# Shaping an antibody against a nucleotidyltransferase-family domain

The target comes from a Cellvibrionales protein containing a PII-uridylyltransferase/glutamine-synthetase adenylyltransferase domain. The binder is an antibody Fv.

Target sequence: MRARMRSELTAQKDNATRFDLKRDPGGIVDIEFVVQFLVLAHADEFPSLTKWSDVIRLLEALGQKLLISPADASALSEAYLAYRGAIHVLTLEGLGPRVSDAAYSSQREQVRRVAESLLPGL

Starting antibody: VH: EVQLQESGPSLVKPSQTLSLTCSVTGVSIRYRKGNWIRKFPGNKFEYMGYINLKGKALYNPSLKSRISFTRDTSKNQFYLKLNSVTTEDTATYYCAINFLNIWGAGTTVTVSS VL: DVVMTQSPVSLPVSLGDQASISCRSSQSLTNSNGDSFVHWFLQKPGQSPKLLIYKNSKRASGVPDRFSGSGSGTDFTFKISRVEAEDLGVYFCFQDLQPHWTFGGGTKLEIK

Backbone model:
Amino acid sequence: MRARMRSELTAQKDNATRFDLKRDPGGIVDIEFVVQFLVLAHADEFPSLTKWSDVIRLLEALGQKLLISPADASALSEAYLAYRGAIHVLTLEGLGPRVSDAAYSSQREQVRRVAESLLPGL
Amino acid sequence: EVQLQESGPSLVKPSQTLSLTCSVTGVSIRYRKGNWIRKFPGNKFEYMGYINLKGKALYNPSLKSRISFTRDTSKNQFYLKLNSVTTEDTATYYCAINFLNIWGAGTTVTVSS
Amino acid sequence: DVVMTQSPVSLPVSLGDQASISCRSSQSLTNSNGDSFVHWFLQKPGQSPKLLIYKNSKRASGVPDRFSGSGSGTDFTFKISRVEAEDLGVYFCFQDLQPHWTFGGGTKLEIK
Repeated sequence: MRARMRSELTAQKDNATRFDLKRDPGGIVDIEFVVQFLVLAHADEFPSLTKWSDVIRLLEALGQKLLISPADASALSEAYLAYRGAIHVLTLEGLGPRVSDAAYSSQREQVRRVAESLLPGL
Repeated sequence: EVQLQESGPSLVKPSQTLSLTCSVTGVSIRYRKGNWIRKFPGNKFEYMGYINLKGKALYNPSLKSRISFTRDTSKNQFYLKLNSVTTEDTATYYCAINFLNIWGAGTTVTVSS
Repeated sequence: DVVMTQSPVSLPVSLGDQASISCRSSQSLTNSNGDSFVHWFLQKPGQSPKLLIYKNSKRASGVPDRFSGSGSGTDFTFKISRVEAEDLGVYFCFQDLQPHWTFGGGTKLEIK
């Protein structure tokens, strides 16, 4: 697992085109904005949503309350964990939060689709 | 308490446009997708699609050429239009929100000459 | 489109029996994390559908523990451990993993 992950991340560092795991469309910031938006939009109905700051726990709560579809909640959670794991490895190697533009294409597409359907101005 | 109610004609002639309204009380539709589902005679359900909170719709491909969804947050309503109906469009039509957790009571539409 | 095939079409039972309903999908509904995106509804006579089980095995709020779901991949099972009169109606599986969303053909639970 660790060796395979390192090899994929290192090989992508050698490519000309990169994806920023944090800031590019389909990345962490989009997931965080979706969560923040949904919490604020539904906090009056579900005050318990304001008790958490952990993105994964909030996505679980939003999905349990069916304020997003179960598949969308899972897609955002899985992408978030994958991106945070990749950033952790890159940070330990002294690298920025960028990978090959080919990486995480499925997760990035799913996150973009959900964010565009929910966030104002996207 | 959250309630949804479908309204519109119970009888529509072939080739006409079916127009239905989903009226929502107890919560705002502003931040919720509005779903349309129909049940044919014989207990077969078809997911027709949704309208998202930005007013953009995702349609069932089998209906895409004939169907449109709109919404009006000031009235807390969302709408279905189905063009060029045939007897095969005879069904009970439902609206739903919060994924498919809260449904309206359904309205039966018969397409007949 | 993902085809959802339910069996049986009709399931006669006696009150107190266990009931078991199958739903098979034309594509896997289980993701790499092992989560399954099959949901189960009941429509009682004269009523709107009610969500009973979501994500294969999670009971919706207020749903009794005699209702359960299991399975993975393309094969899913819904069970009622002891059928009560209020459980009679038509049961549907539904998937939200693959666009466009699809229902199973339904299983009518009825008295023998």

The site is mostly helical. It includes a largely uncharged stretch from Leu66 to Ser74, a hydrophobic patch around Phe37, Ala41 and Leu118, the acidic Glu45 and Glu78, and the C-terminal loop. Numbering runs sequentially along each chain, without an antibody numbering scheme.

All structures and outcomes here are computed predictions, not measurements. Each variant is compared with its parent, the best design so far.

## Variant 1

Heavy-chain Phe99 to Tyr is paired with light-chain Lys55 to Trp. The phenylalanine rests against target Leu66, Ser69 and Pro70, and the lysine also meets Pro70.

The modelled interaction gets much weaker. No reliable pose emerges, though crowding around Pro70 by the larger side chains is a possible cause.

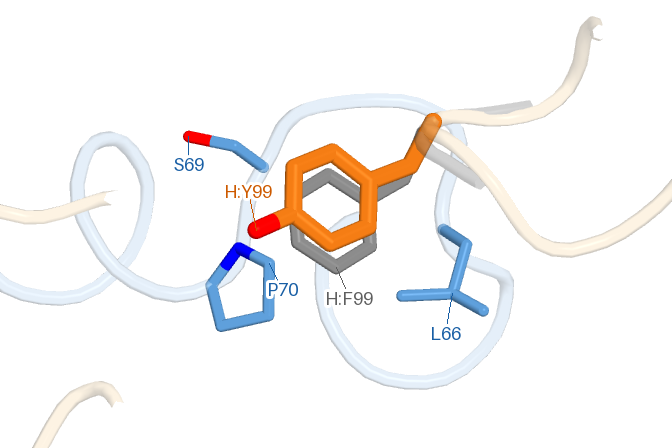
Heavy-chain Phe99 to Tyr, with the old side chain gray, the new one orange, and target Leu66, Ser69 and Pro70 blue. The close-ups each come from a single predicted structure, whose polar contacts are dashed; the text counts only contacts that most of the models share.

## Variant 2

Heavy-chain Asn98 to Ser changes a residue that grazes target Leu66 and Leu67. Light-chain Phe37 to Tyr alters a ring lying on target Pro70, Ala71 and Ser74.

The predicted effect is strongly negative. The tyrosine keeps the packing and adds a hydrogen bond to Ser74, while the serine still grazes Leu66, so the contacts do not explain the loss.

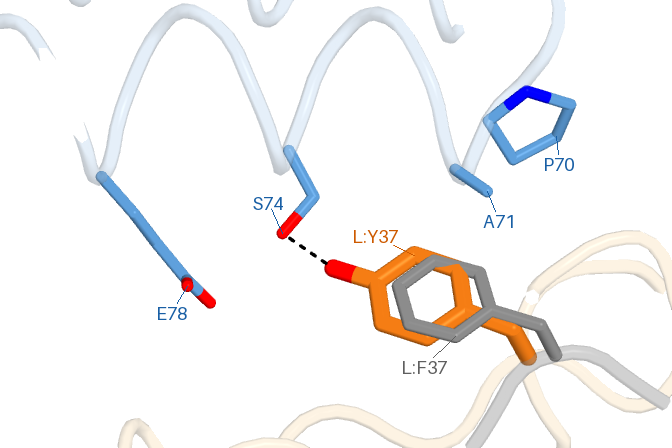
Light-chain Phe37 to Tyr beside target Pro70, Ala71, Ser74 and Glu78.

## Variant 3

Heavy-chain Arg32 to Ala comes with light-chain Lys55 to Glu. The arginine lies against target His42 and forms a salt bridge with Glu45; the lysine touches target Pro70.

This pair is predicted to diminish binding sharply, and the antibody cannot be placed with confidence. Alanine cannot make the salt bridge, a plausible cost, but the light-chain charge reversal may contribute too.

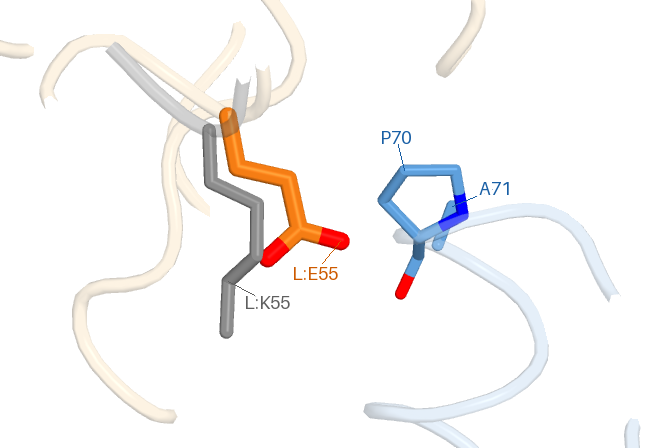
Light-chain Lys55 to Glu, overlaid on the parent's pose, near target Pro70 and Ala71.

## Variant 4

Heavy-chain Tyr31 to Glu replaces a ring that contacts target Phe37 and Ala41. Light-chain Tyr54 to Arg changes a framework residue skimming target Gln64 and Pro70.

The modelled interaction gets weaker. The arginine settles against both residues and forms a salt bridge with target Glu60, but the new glutamate loses Ala41. Putting a charge on a hydrophobic patch may outweigh the gains.

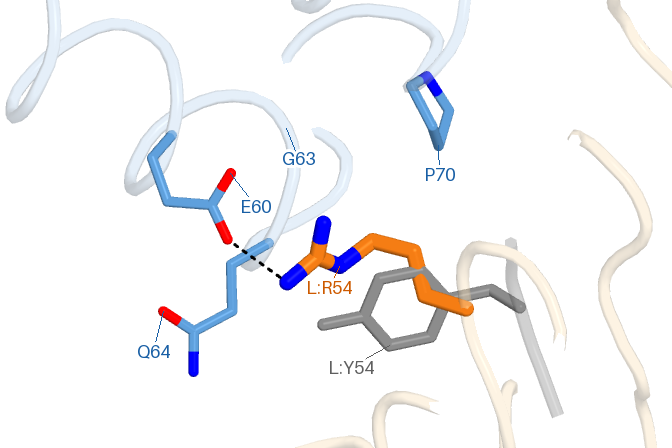
Light-chain Tyr54 to Arg with target Glu60, Gly63, Gln64 and Pro70.

## Variant 5

Both mutations are in the heavy chain: Lys54 to Asp and Asn98 to Ile. The lysine hydrogen-bonds to the backbone of target Glu116, Leu119 and Leu122; the asparagine brushes target Leu66 and Leu67.

Predicted binding falls steeply. The aspartate trades those bonds for one to the backbone of target Gly121, and the isoleucine presses on Leu66. An acid may be unwelcome among backbone carbonyls, or a branched residue may disturb CDR-H3.

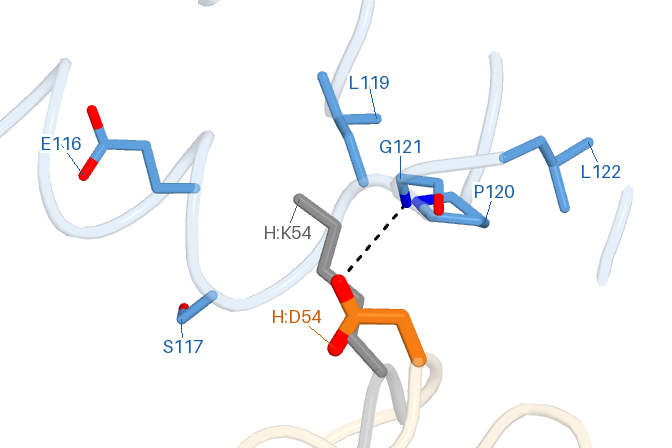
Heavy-chain Lys54 to Asp near target Glu116, Leu119, Pro120, Gly121 and Leu122.

## Variant 6

Heavy-chain Asn98 to Leu, at the fringe of target Leu66 and Leu67, accompanies light-chain Asp96 to Trp. The aspartate touches target Ala71 and hydrogen-bonds to its backbone.

The predicted effect is heavily negative, with no dependable pose to inspect. Tryptophan may be too bulky for this polar contact, although either mutation could be responsible.

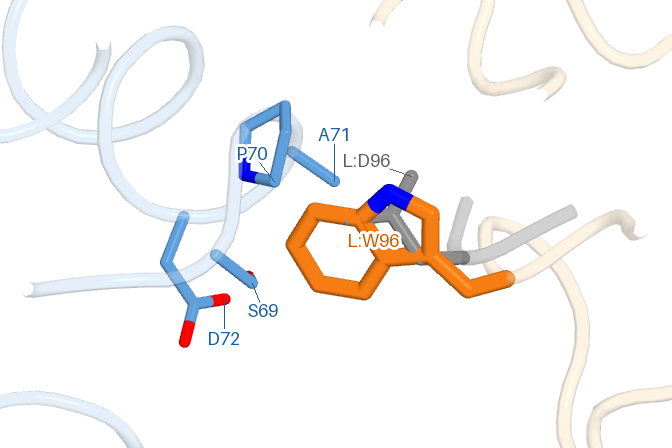
Light-chain Asp96 to Trp, overlaid on the parent's pose, beside target Ser69 through Asp72.

## Variant 7

Heavy-chain Lys54 to Ser shortens the residue that bonds to the target's C-terminal backbone. Light-chain Ala60 to Val changes one with no consistent target contact.

The modelled interaction is essentially unchanged, and the parent stays. The serine only skims target Glu116 and Pro120, and the valine remains uninvolved. The lysine's hydrogen bonds therefore seem dispensable, making their loss an unlikely explanation for variant 5.

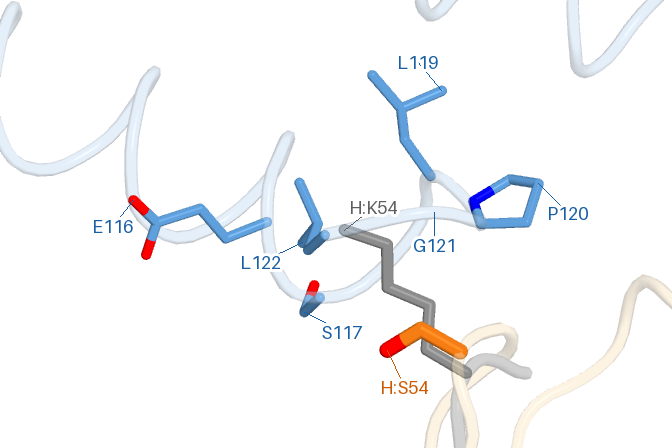
Heavy-chain Lys54 to Ser near target Glu116, Leu119, Pro120 and Leu122.

## Variant 8

Heavy-chain Asn101 to Glu joins light-chain Asp35 to Glu. The asparagine contacts target Leu66, while the aspartate sits near the like charge of target Glu78.

Predicted binding holds level, and neither mutation is kept. The Leu66 contact survives, and light-chain Glu35 gains a hydrogen bond to target Ser74, but the likely repulsion from Glu78 remains.

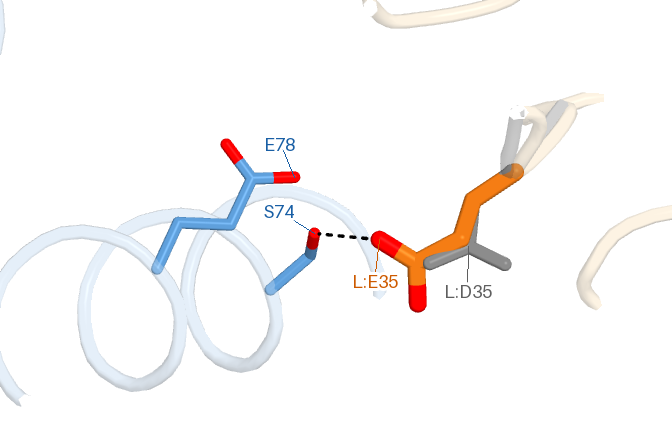
Light-chain Asp35 to Glu with target Ser74 and Glu78.

## Variant 9

The light chain receives Asp96 to Thr and Trp101 to Asn. In the parent, the aspartate bonds to the backbone of target Ala71 and the tryptophan leans on target Ser69.

Together they are predicted to diminish binding. Neither replacement holds a steady target contact. New contacts elsewhere, including light-chain Lys55 with target Ser74, apparently cannot make up for the loosened CDR-L3.

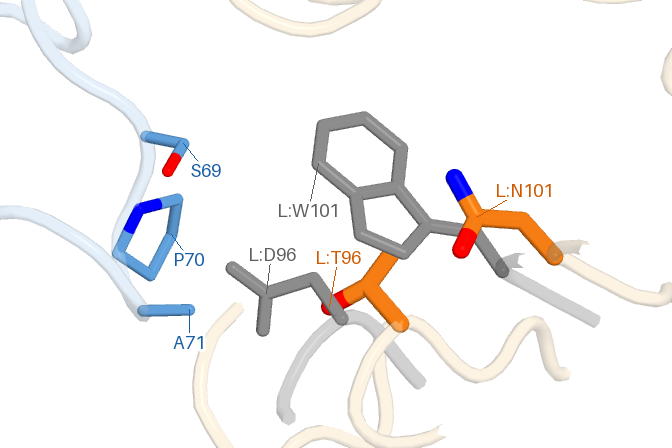
Light-chain Asp96 to Thr and Trp101 to Asn beside target Ser69, Pro70 and Ala71.

## Variant 10

Heavy-chain Phe99 to Ile removes the ring on target Leu66, Ser69 and Pro70. Light-chain Asp96 to Trp again replaces the partner of target Ala71.

The modelled interaction gets far weaker, and the pose is uncertain. Both variants with this tryptophan fare alike, which casts suspicion on it, but each also alters CDR-H3.

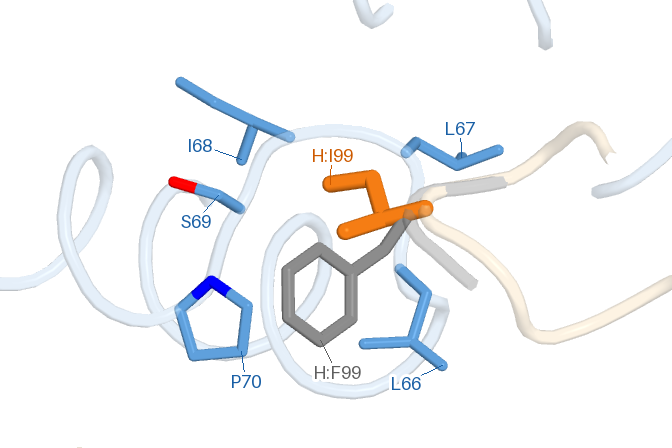
Heavy-chain Phe99 to Ile alongside target Leu66 through Pro70.

## Variant 11

Heavy-chain Tyr31 to Phe takes the hydroxyl off the ring facing target Phe37 and Ala41. Light-chain Leu97 to Phe enlarges a residue that just reaches target Ala71.

The predicted effect is neutral, so the parent is retained. Both positions keep their contacts, suggesting that the tyrosine's hydroxyl adds little on this nonpolar surface.

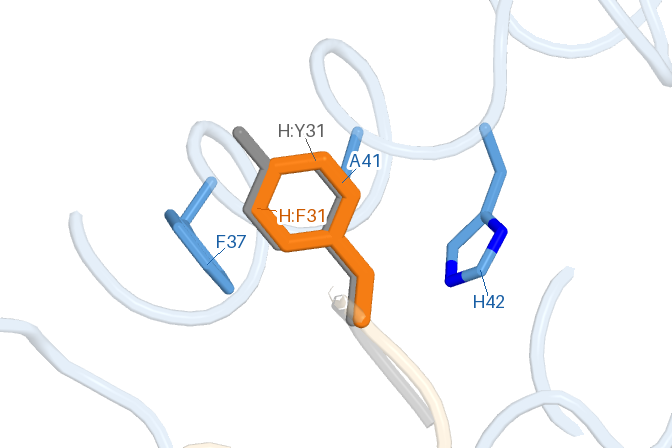
Heavy-chain Tyr31 to Phe with target Phe37, Ala41 and His42.

## Variant 12

The heavy chain takes Lys33 to Tyr and Leu53 to Ile. The lysine makes glancing contact with target Asp72 and Ser117; the leucine sits on target Phe37 and Leu118.

This combination is predicted to boost binding and becomes the parent. The tyrosine hydrogen-bonds to Ser117 and lies against Leu118, while the isoleucine preserves the hydrophobic contacts. Target Ser74 also switches its hydrogen bond from light-chain Asn31 to light-chain Lys55. The tyrosine's ring and hydroxyl plausibly suit this mixed surface, though the two mutations' contributions cannot be separated.

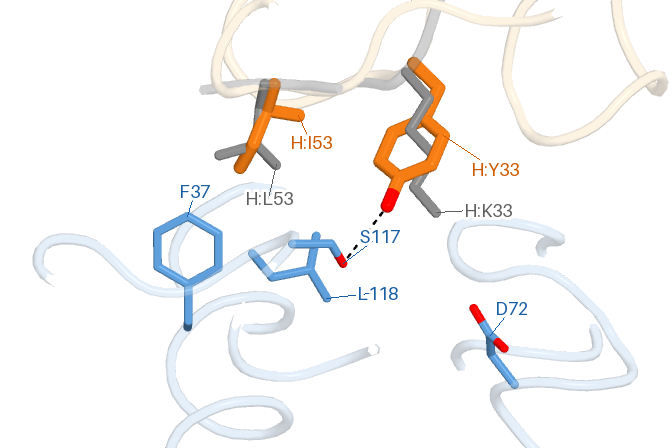
Heavy-chain Leu53 to Ile and Lys33 to Tyr with target Phe37, Asp72, Ser117 and Leu118.

## Variant 13

Heavy-chain Arg32 to His changes the partner of target His42 and Glu45. Heavy-chain Phe99 to Tyr revisits the ring on target Leu66, Ser69 and Pro70.

A much weaker modelled interaction results. The histidine scarcely reaches His42 and makes no salt bridge. The tyrosine adds contact with target Ile68 but loses a backbone hydrogen bond to Leu66. The missing salt bridge would fit variant 3, and a poorly tolerated hydroxyl would fit variant 1.

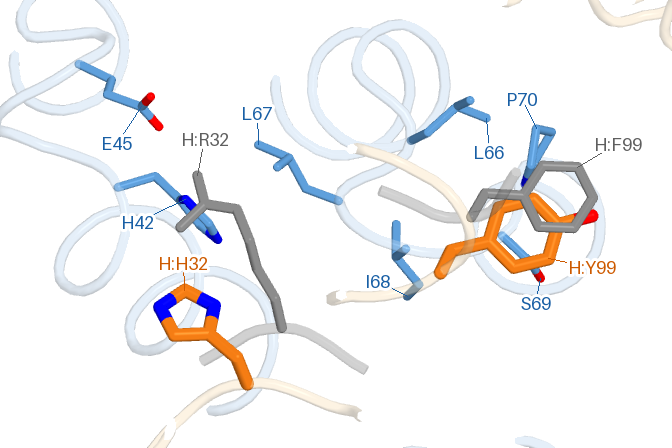
Heavy-chain Phe99 to Tyr and Arg32 to His with target His42, Glu45 and Leu66 through Pro70.

## Variant 14

Light-chain Asp35 to Asn neutralizes the acid near target Glu78. Light-chain Asp96 to Glu lengthens the one touching target Pro70 and Ala71.

The predicted effect is positive, and both mutations pass into the new parent. The asparagine hydrogen-bonds to Glu78, while the glutamate keeps the Ala71 backbone bond and adds one to target Ser69. Relieved repulsion and longer reach may both help. The gain comes even though heavy-chain Phe99 loses its backbone bond to target Leu66.

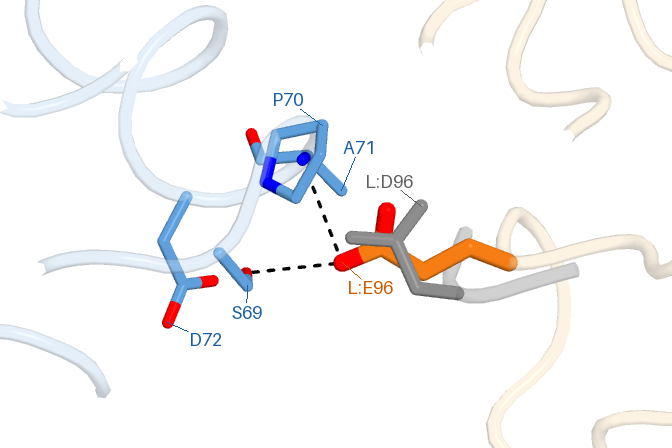
Light-chain Asp96 to Glu beside target Ser69, Pro70, Ala71 and Asp72.

## Variant 15

Heavy-chain Tyr31 to Val and Ile53 to Val shrink neighbors of target Phe37. The tyrosine also touches target Ala41, and the isoleucine target Leu118.

Little changes in the modelled interaction, and the parent stands. Val31 keeps the tyrosine's contacts, while Val53 holds Leu118 but lets go of Phe37. The patch seems to accept smaller nonpolar side chains.

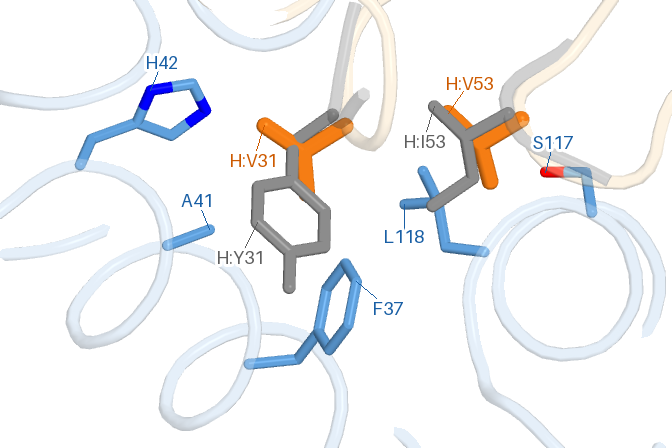
Heavy-chain Tyr31 to Val and Ile53 to Val near target Phe37, Ala41 and Leu118.

## Variant 16

Heavy-chain Tyr31 to Leu, facing target Phe37 and Ala41, is combined with light-chain Asn31 to Tyr. The asparagine hydrogen-bonds to target Glu78.

The pair is predicted to diminish binding greatly. The leucine retains the hydrophobic contacts, but the new tyrosine merely rests against Glu78. Light-chain Asn35 also loses its bond to that acid, although light-chain Asn33 gains one. Since phenylalanine and valine are tolerated at heavy-chain position 31, the disturbed polar network is the likelier cause.

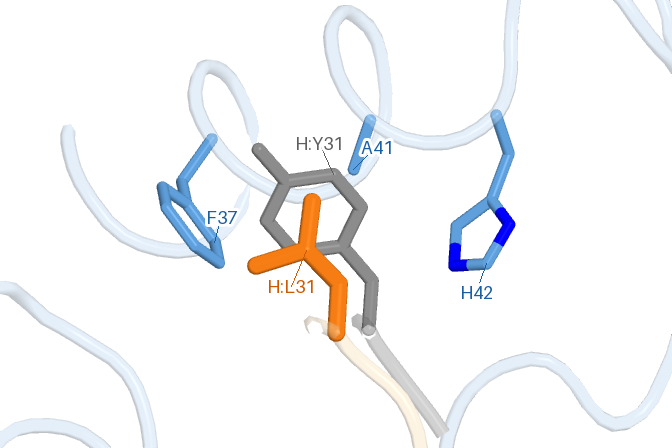
Heavy-chain Tyr31 to Leu with target Phe37, Ala41 and His42.

## Variant 17

Heavy-chain Lys54 to His comes with light-chain Glu96 to Gly. The lysine bonds to the backbone of target Glu116 and Leu119, and the glutamate to target Ser69 and Ala71.

Here the modelled interaction gets weaker. The histidine preserves the backbone bonds, whereas the glycine hardly meets Ala71. The lost light-chain bonds are the likelier cost, though heavy-chain Ile53 also slips off target Phe37.

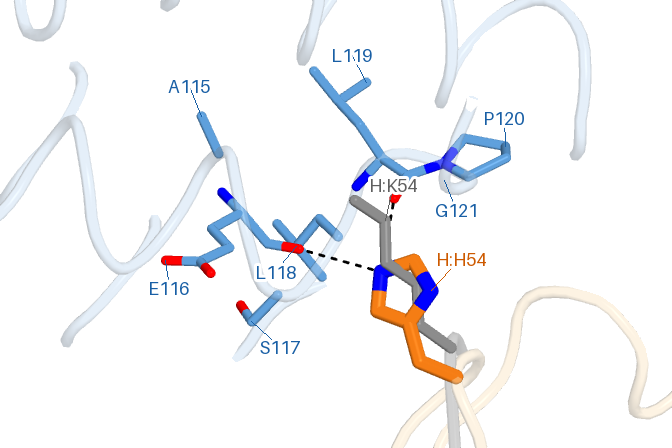
Heavy-chain Lys54 to His alongside target Ala115 through Gly121.

## The best design

Variant 14 is the best overall, with a modelled interaction far stronger than the starting antibody's. It carries heavy-chain Lys33 to Tyr and Leu53 to Ile, plus light-chain Asp35 to Asn and Asp96 to Glu.

Final antibody: VH: EVQLQESGPSLVKPSQTLSLTCSVTGVSIRYRYGNWIRKFPGNKFEYMGYINIKGKALYNPSLKSRISFTRDTSKNQFYLKLNSVTTEDTATYYCAINFLNIWGAGTTVTVSS VL: DVVMTQSPVSLPVSLGDQASISCRSSQSLTNSNGNSFVHWFLQKPGQSPKLLIYKNSKRASGVPDRFSGSGSGTDFTFKISRVEAEDLGVYFCFQELQPHWTFGGGTKLEIK

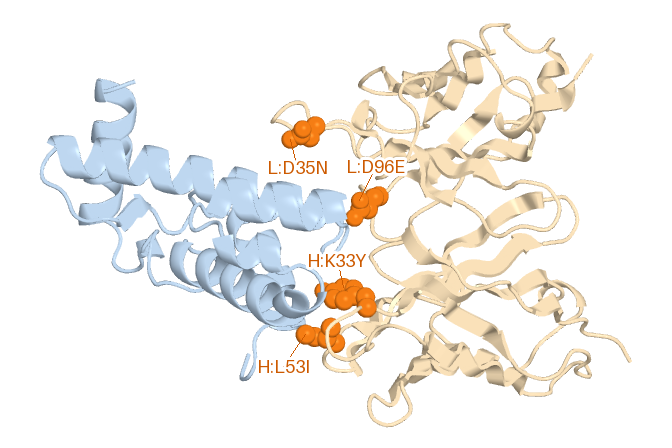
The final complex, with the target pale blue, the antibody pale orange and the side chains that differ from the start as orange spheres.

## What this target wants from a binder

Because the mutations come in pairs, preferences at single positions are inferences.

Along target Leu66 to Ser74, the predictions favor phenylalanine at heavy-chain 99 and light-chain 37, tryptophan at light-chain 101, and an acid at light-chain 96, where glutamate reaches both Ser69 and the Ala71 backbone. For the target's own acids, they favor heavy-chain Arg32 opposite Glu45, and neutral hydrogen-bond donors, light-chain Asn31 and Asn35, around Glu78.

On the patch formed by target Phe37, Ala41 and Leu118, they favor hydrophobic side chains at heavy-chain 31 and 53, with some freedom in size, and heavy-chain Tyr33 bonding to nearby target Ser117. Heavy-chain 54 appears to manage with either lysine or serine.

The predictions argue against acids at heavy-chain 31 and 54 or light-chain 35, bulk at light-chain 31, and very large or small residues at light-chain 96. Every variant altering heavy-chain Arg32, Asn98 or Phe99, or light-chain Lys55, is predicted to bind much more weakly, so these are best left in place, even when a replacement offers extra contacts.